Edits to a minibinder against AclJ

The target was AclJ from Actinomycetes, with this sequence: MLDMTDVTDSPTGWVAKHIERYVATDGADGHLFQGHAALLLTTRGRKSGVPRRTPLFYGRAGAAYLLVASNGGSVGHPSWYLNLRAEPSVTVQVLGEVFMATARTAGQDERPELWDIMVKTFGTYATYQRKTEREIPVVVLERG

The starting binder was: QSFRERLEDAVSDLMSKIAEFEEDAEDEEPVELAARSGDILLIFRASEENPDERVVEFRREGDPRPRTFGPVSRAEGVEFDFLLAEIADAYR

Modelled complex:
């Protein structure tokens, strides 16, 4: 488990405030953002080694947590995805529960089902996929 | 096309323009990028109060008062997912 005392949060206004509220209230304020469930993901910065914490909308498939590395449909992957590709051991906070997970990118056989779950969770992901030639990764977080 | 769909298109188009323009952290001057979908206009620009910060200005035809959201990071798309959700809620 990453040492949470040295975690660097996203530096910008309302993301930093979202994380603040989430942590201070064990997710009571922040787990649902405009009707979408969010978790806090901490990855190790691949260049700096510094833990970085980011709020992300998530879905579920059984015991696993699902994330979409959409980066708004841009041509590149988001930094948090690149970080977990380099170091798959991550820390996750869902509500008041903080735990370690292993992150992996969904394989071709499972991706269609997991993608459908995430589009039902946040339909904008379908719009984002139409806007890029990059196949947007689905990330599977498995506890432990 | 619904308001939500027009908003999604505008956000996605703006994100694409930002990504194409900003390939590293060494911007030499402020940039203003805009995307429009129907009655919605989004403008990514430097904050007037804090020139080192970026904001997104939201305008809608027939509304005399723009709204400003942010600050936002050029490097992280997560702010734009939250931005879209925030705007959609305000205009529900």
């Amino acid at each position: 488990m990453l040492d949470m005392t040295d975690v660097t949060d996203s530096p910008t206004g309302w993301v930093a405030k979202h994380i603040e509220r989430y942590v201070a209230t064990d997710g009571a304020d922040g787990h649902l953002f405009q009707g979408h469930a969010a978790l806090l993901l901490t990855t190790r910065g691949r260049k700096s080694g510094v833990p970085r914490r980011t709020p992300l909308f998530y879905g579920r498939a059984g015991a696993a947590y699902l994330l979409v590395a959409s980066n708004g449909g841009s041509v590149g992957h988001p930094s948090w995805y690149l970080n977990l590709r380099a170091e798959p051991s991550v820390t996750v906070q869902v509500l008041g529960e903080v735990f370690m997970a292993t992150a992996r990118t969904a394989g071709q056989d499972e991706r269609p089902e997991l993608w459908d779950i995430m589009v039902k969770t946040f339909g904008t992901y379908a719009t984002y996929q139409r806007k890029t030639e990059r196949e947007i990764p689905v990330v599977v977080l498995e506890r432990g | 096309q619904s308001f939500r769909e027009r908003l999604e298109d505008a956000v996605s188009d703006l994100m694409s323009k930002i990504a194409e323009f900003e390939e590293d952290a060494e911007d030499e001057e402020p940039v203003e990028l805009a995307a429009r979908s129907g009655d919605i206009l989004l403008i990514f620009r430097a904050s007037e109060e804090n020139p080192d910060e970026r904001v997104v200005e939201f305008r809608r035809e027939g509304d005399p008062r723009p709204r400003t959201f942010g600050p936002v990071s050029r490097a992280e798309g997560v702010e734009f997912d939250f931005l879209l959700a925030e705007i959609a809620d305000a205009y529900r």

Every structure and change in binding described here came from computer prediction, and none was measured in the lab.

1. The first step made two edits in the binder's first helix, S12I and M15R, and was predicted to improve binding. Ile12 lay against the target's Tyr128 and Lys131, as serine had, but offered more nonpolar surface. Arg15 kept methionine's contact with target Gly72 and added a hydrogen bond to target Asn71. Either gain may have outweighed the loss of binder Asp13's salt bridge to Lys131. This variant became the template, the best design so far, on which further edits were made.

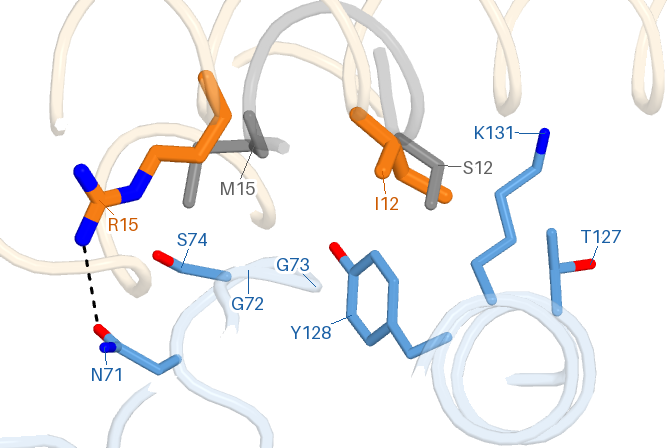
S12I and M15R near target Asn71, Gly72, Tyr128 and Lys131, with old side chains gray, new ones orange and target residues blue. In every panel, a dashed line is a polar contact in that particular model; the text follows the consensus of the predictions, so the two can differ.

2. D9Q in the first helix and A85S in the second were together predicted to impair binding severely. In the template, Asp9 formed a salt bridge with target Lys131, and Ala85 rested on target Phe33 and Gln34. The variant could not be placed reliably on AclJ. Removing the charge or setting a hydroxyl beside an aromatic ring could each have been costly, and neither edit was kept.

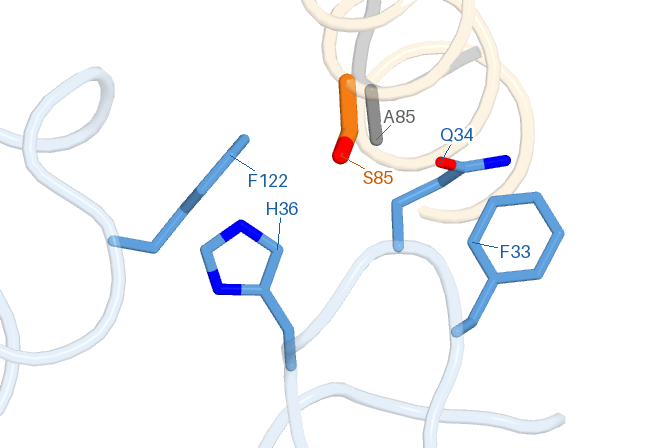
A85S beside target Phe33, Gln34, His36 and Phe122.

3. With F82D, in the second helix, the design was expected to be a far weaker binder. The template's Phe82 sat among the target's Trp14, His18, Phe33, Pro55 and Phe57, whereas the aspartate variant had no dependable bound arrangement. A small, charged side chain probably could neither fill this largely aromatic pocket nor make up for the water it would shed on entering.

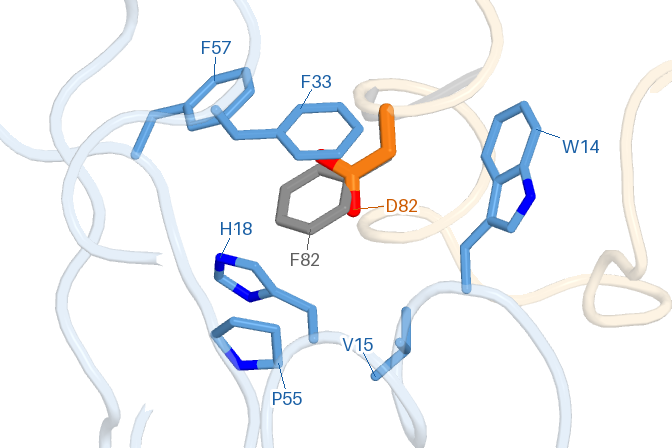
F82D laid onto the template's pose, among target Trp14, His18, Phe33, Pro55 and Phe57.

4. A85V, a turn further along that helix, was predicted to improve binding. Alanine had reached only Phe33 and Gln34 of the target; valine kept both and extended to His36, Phe57 and Phe122. Its extra methyl groups apparently filled space that alanine had left open among these rings. The edit was carried into the template.

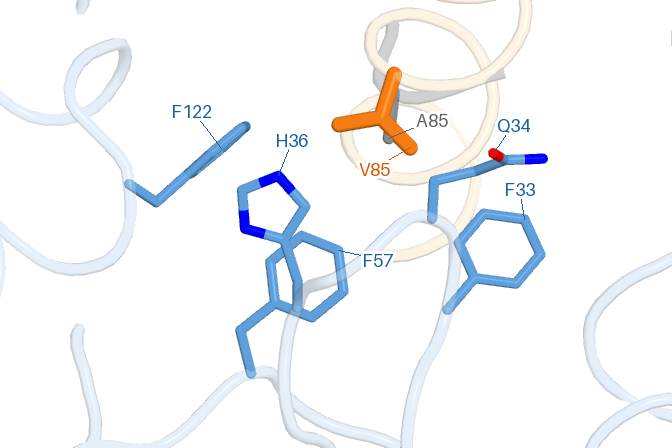
A85V with target Phe33, Gln34, His36, Phe57 and Phe122.

5. The F82I variant was expected to be a weaker binder and was set aside. Isoleucine still touched target Trp14 and Phe33 but fell short of His18, Pro55 and Phe57, and binder Glu86 lost its hydrogen bond to target Gln34. Being hydrophobic was evidently insufficient here, and the pocket seemed to favor the reach and flat face of a ring.

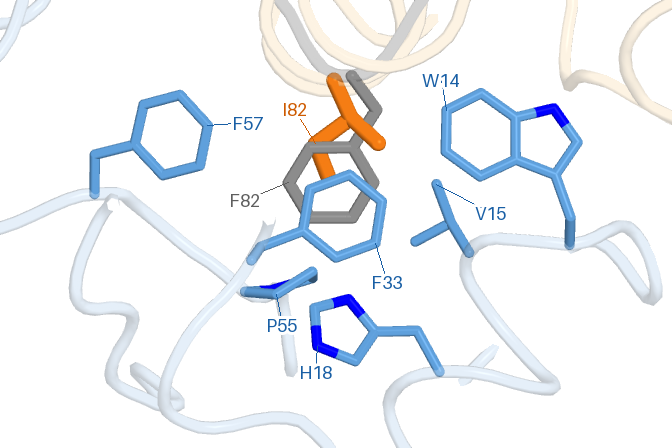
F82I among target Trp14, His18, Phe33, Pro55 and Phe57.

6. This step paired L84F with E86R in the second helix and was predicted to impair binding. Leu84 had touched target Phe122 and Thr124, while phenylalanine met only Phe122. Arg86 stayed against target Trp14 and Phe33 but lacked glutamate's hydrogen bond to Gln34. Binder Arg4 also lost its bond to Thr124. The missing hydrogen bonds may explain the decline, though the two edits could not be judged separately. Both were dropped.

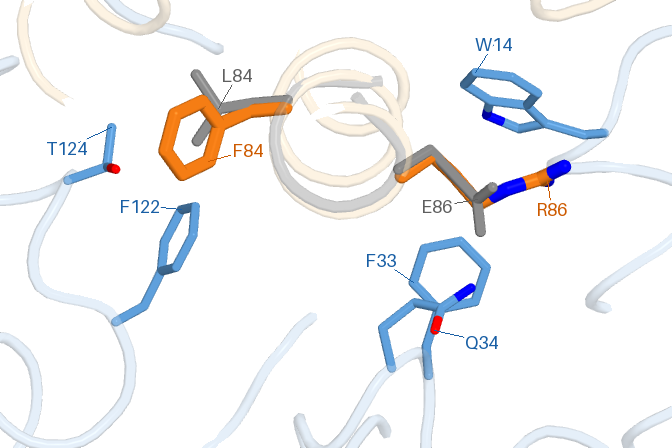
L84F and E86R near target Trp14, Phe33, Gln34, Phe122 and Thr124.

7. Weaker binding was predicted for F69K, in the fourth strand, combined with E79N, in the second helix. Phe69 had leaned on target Trp14, whereas lysine found no lasting partner. Asn79 exchanged glutamate's contact with target Val15 for a hydrogen bond to the backbone of Pro55. Binder Phe82 gained target Ala38 and Leu56, but binder Leu84 and Glu86 parted from target Phe122 and Trp14, respectively. The new contacts seemingly did not repay the lost packing against aromatic rings, and the template stood.

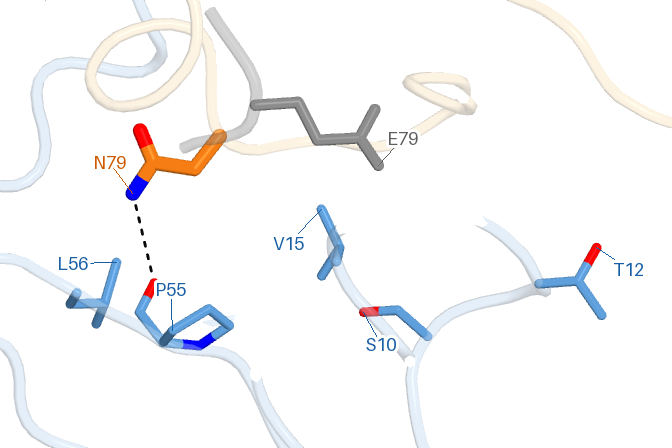
E79N near target Thr12, Val15, Pro55 and Leu56.

8. V85Y was predicted to impair binding greatly. Valine had fitted among the target's Phe33, Gln34, His36, Phe57 and Phe122, and with tyrosine no trustworthy complex emerged. Read alongside step 4, this suggested a size limit: the site had room for more than alanine, but probably not for a large ring tipped with a hydroxyl. Valine stayed.

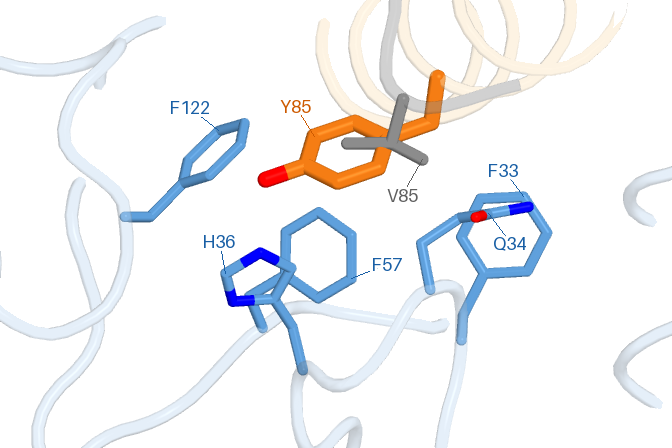
V85Y among target Phe33, Gln34, His36, Phe57 and Phe122.

9. E79S and D81L, which removed two acids from the second helix, were expected to give a much weaker binder. In the template, Glu79 touched target Val15, while Asp81 lay against target Phe57, Phe122 and Tyr128 and hydrogen bonded to that tyrosine. The variant's position on the target was uncertain. Leucine might look suited to such aromatic neighbors, but its side chain cannot accept a hydrogen bond. That was one possible cause, with the share of E79S unknown.

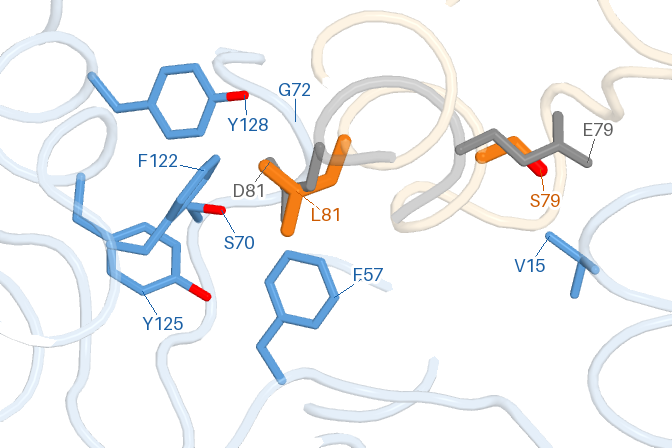
E79S and D81L near target Val15, Phe57, Phe122 and Tyr128.

10. R4N in the first helix, with P71R in the loop before the second, was predicted to impair binding. Asn4 gave up the longer arginine's hydrogen bond to target Thr124. Arg71 preserved the backbone hydrogen bond to target Trp14 but lay on target Ser10, where proline had met Gly13. Binder Phe69, Val72 and Leu83 all lost touch with Trp14, perhaps because the rigid proline had helped shape this region. Neither edit was retained.

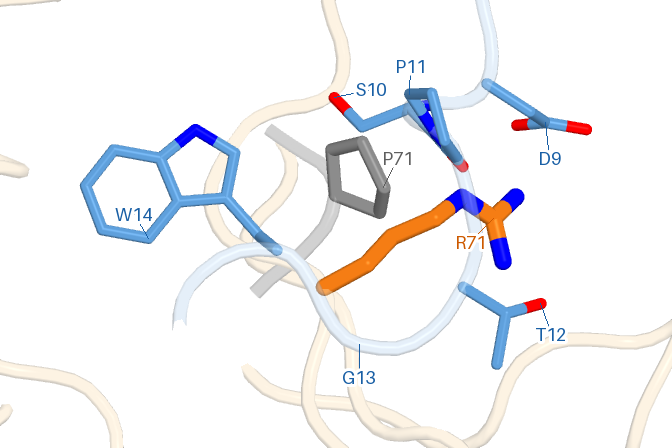
P71R beside target Ser10, Gly13 and Trp14.

11. A far weaker binder was expected from L83R, in the second helix. Leucine had packed against the target's Trp14, and the arginine variant gave no convincing bound structure. Although arginine can stack on tryptophan, this spot appeared to need a compact nonpolar side chain. A residue with little visible contact could thus still be very sensitive to replacement.

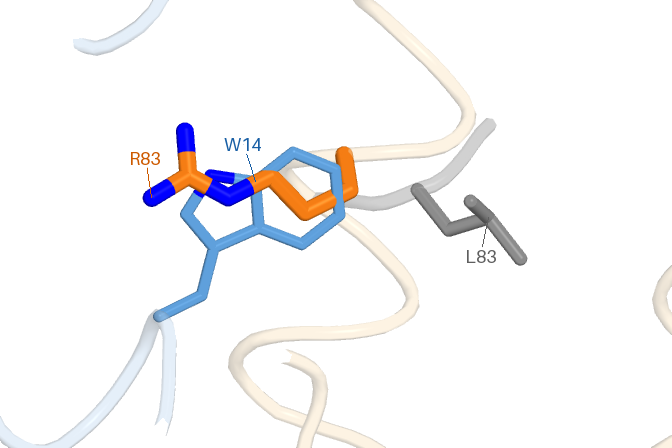
L83R laid onto the template's pose, next to target Trp14.

12. L84G was predicted to impair binding and was not adopted. Glycine lost leucine's contacts with target Phe122 and Thr124, and the binder shifted. Its Glu76 now met target Trp80 and its Val78 met target Phe33 and Phe57, while its Arg4 and Glu8 lost their hydrogen bonds to Thr124. A side chain at position 84 probably helped brace the original orientation, and glycine also tends to destabilize helices.

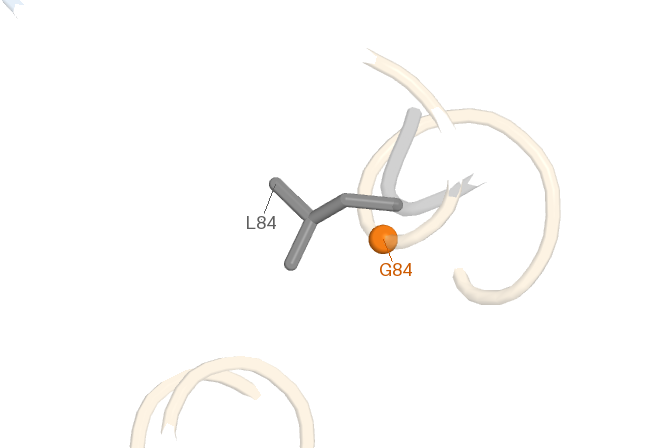
L84G, with the old binder laid onto the new pose.

13. D89A, near the end of the second helix, was expected to make a stronger binder, and it joined the template. Both aspartate and alanine rested on target Gln34, so the contacts did not explain the gain. Alanine's greater preference for helices, or the removal of a charge from an acidic binder, may have contributed.

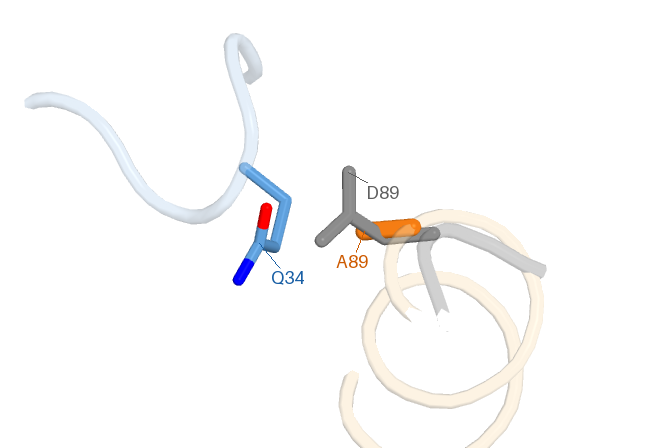
D89A beside target Gln34.

14. The loop edit G70A, made together with F82Q, was predicted to impair binding. Ala70 settled against target Trp14, which glycine had only grazed. Gln82 hydrogen bonded to target Trp14 and His18 and still touched Phe33, but gave up Val15, Pro55 and Phe57. Binder Gly77 gained a backbone hydrogen bond to target Asn71, while binder Pro71 lost its own to Trp14. New polar bonds seemed a poor trade for a filled pocket, although G70A may have shared the blame. The template was unchanged.

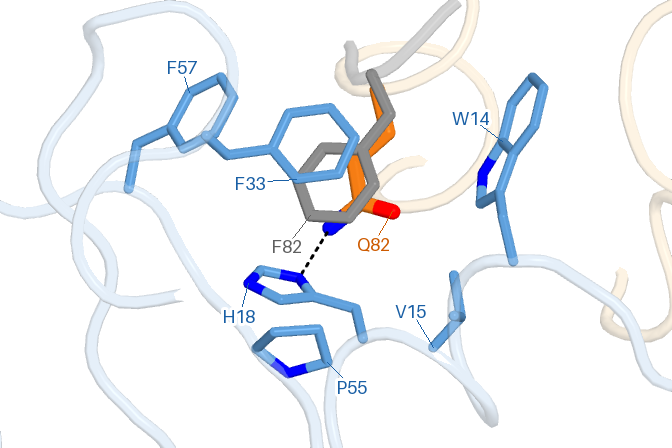
F82Q among target Trp14, Val15, His18, Phe33, Pro55 and Phe57.

15. On its own, D81S was predicted to impair binding sharply. Serine kept a hydrogen bond to target Tyr128 and contact with Phe122, but no longer packed against Phe57 or Tyr128. Binder Glu86 also lost its packing against target Phe33 and Gln34. A hydrogen bond alone therefore seemed insufficient. Aspartate's charge and shape probably mattered, which would also fit the leucine variant of step 9.

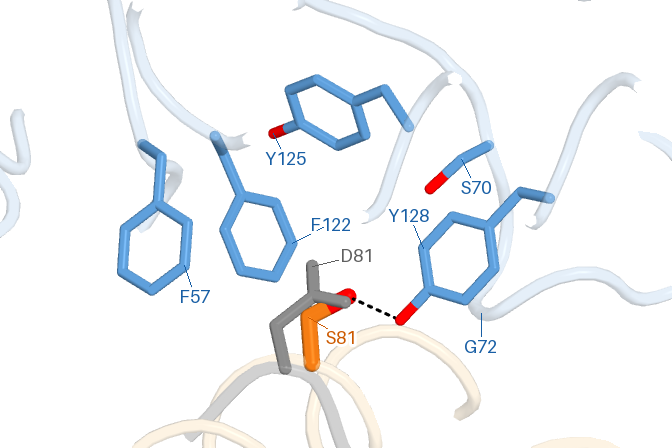
D81S near target Phe57, Phe122, Tyr125 and Tyr128.

16. The F82K design was expected to be a much weaker binder. Phenylalanine had contacted the target's Trp14, Val15, His18, Phe33, Pro55 and Phe57, and with lysine the binder could not be positioned with confidence. Since aspartate had fared similarly, the pocket appeared to reject a buried charge of either sign.

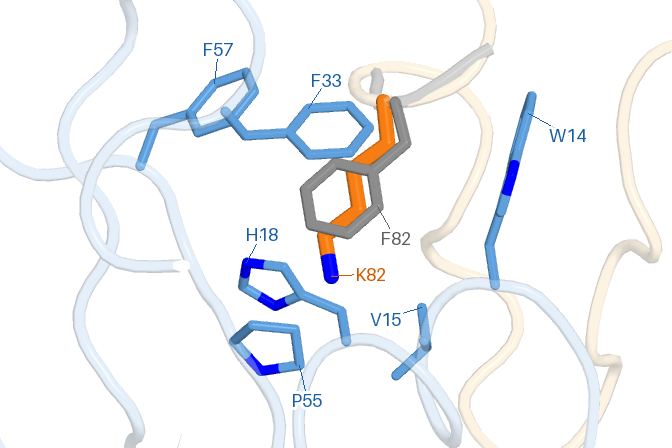
F82K laid onto the template's pose, among target Trp14, His18, Phe33 and Phe57.

17. Combining F82I with E86W was predicted to impair binding heavily. Ile82 held on to target Trp14, Phe33 and Phe57 but lost Val15, His18 and Pro55. Trp86 touched the target's Trp14 and Phe33 without glutamate's packing and hydrogen bond to Gln34, and binder Phe69 and Leu83 came away from Trp14. The drop exceeded that of F82I alone, suggesting an added cost from the bulky tryptophan, although the template had changed since step 5. Both edits were discarded.

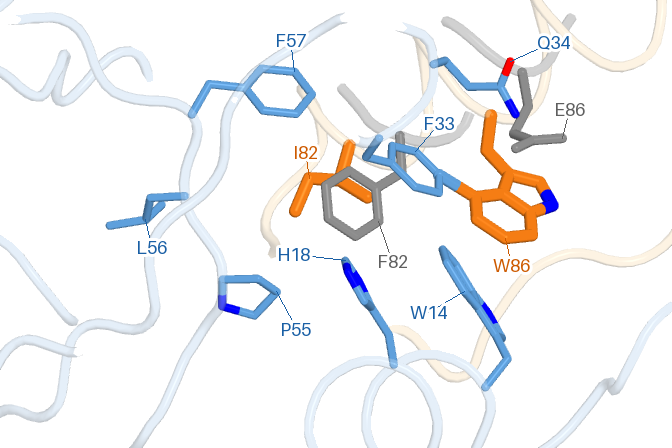
F82I and E86W with target Trp14, His18, Phe33, Gln34 and Phe57.

18. V78I and L84I, both in the second helix, were together predicted to improve binding. Val78 had only brushed the target's Val15, Thr54, Pro55 and Leu56, whereas the longer isoleucine sat against Pro55. At binder position 84, contact moved from target Phe122 and Thr124 to Tyr128. Both side chains stayed hydrophobic and may simply have fitted better, though neither could be credited alone. The pair entered the template.

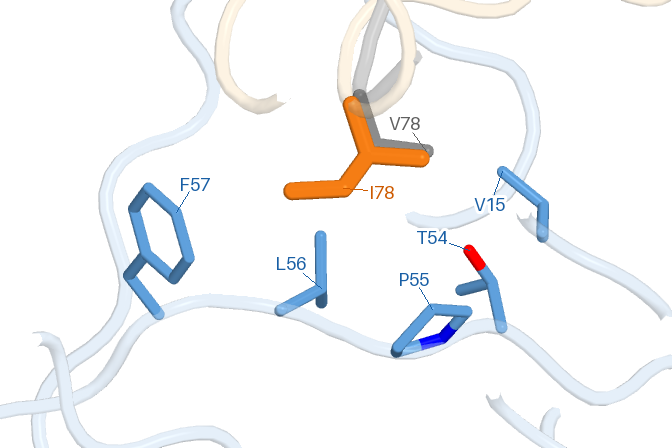
V78I near target Val15, Thr54, Pro55 and Leu56.

19. E8F, in the first helix, was expected to yield a far weaker binder. Glutamate had hydrogen bonded to target Thr124 and Thr127; phenylalanine touched both but could not bond to their hydroxyls. The binder shifted, its Arg4 lost the bond to Thr124, and its Val85 and Ala89 left target Phe57 and Gln34, respectively. These polar links probably helped align the wider interface, and Glu8 was kept.

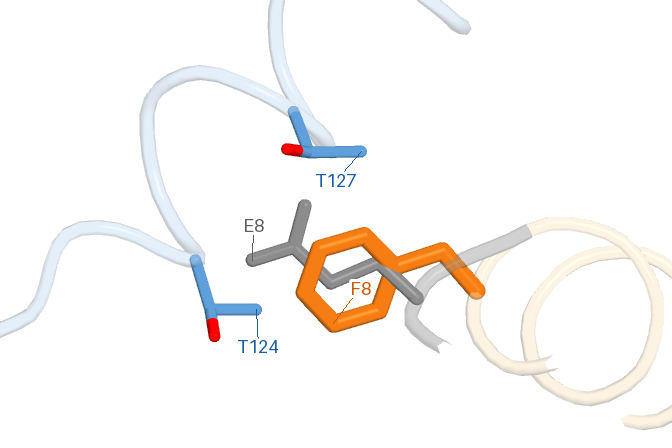
E8F beside target Thr124 and Thr127.

The best design overall was the template from step 18, which carried S12I, M15R, V78I, L84I, A85V and D89A and was predicted to bind far better than the start. Its sequence was: QSFRERLEDAVIDLRSKIAEFEEDAEDEEPVELAARSGDILLIFRASEENPDERVVEFRREGDPRPRTFGPVSRAEGIEFDFLIVEIAAAYR

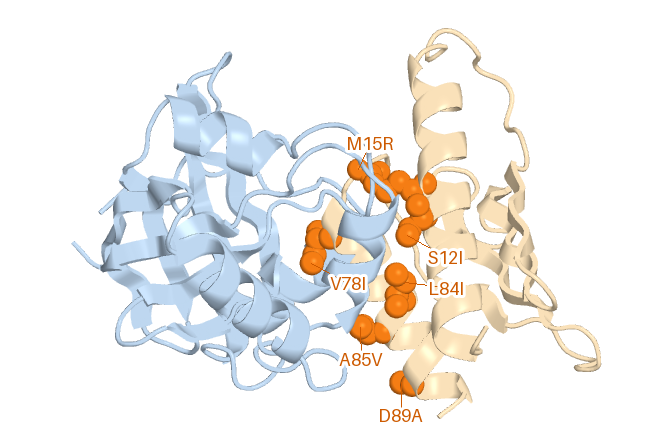
The final complex, with the target pale blue, the binder pale orange and side chains that differ from the start as orange spheres.

The predictions favored a binder whose second helix fitted closely against AclJ's aromatic residues. That meant phenylalanine at 82 for the pocket around target Trp14, Phe33 and Phe57, valine at 85 beside it, leucine at 83 against Trp14, and aspartate at 81 bonded to target Tyr128. Isoleucines at binder positions 78 and 84 were favored as a pair, and alanine was preferred to aspartate at 89.

Around this core, the predictions favored binder Glu8 facing the target's Thr124 and Thr127, and the binder's Ile12 and Arg15 together, reaching target Tyr128 and Asn71, respectively. Support for keeping binder Arg4, Asp9 and Glu86 as polar partners, and Phe69 and Pro71 beside target Trp14, was less direct because it came from combined edits.

The changes to avoid, by these predictions, were a charge or a smaller side chain at binder position 82, arginine at 83, glycine at 84, a large ring at 85, and loss of the acids at 8 and 81. Modest increases in nonpolar bulk tended to be favored, while extra hydrogen bonds did not appear to make up for lost aromatic packing.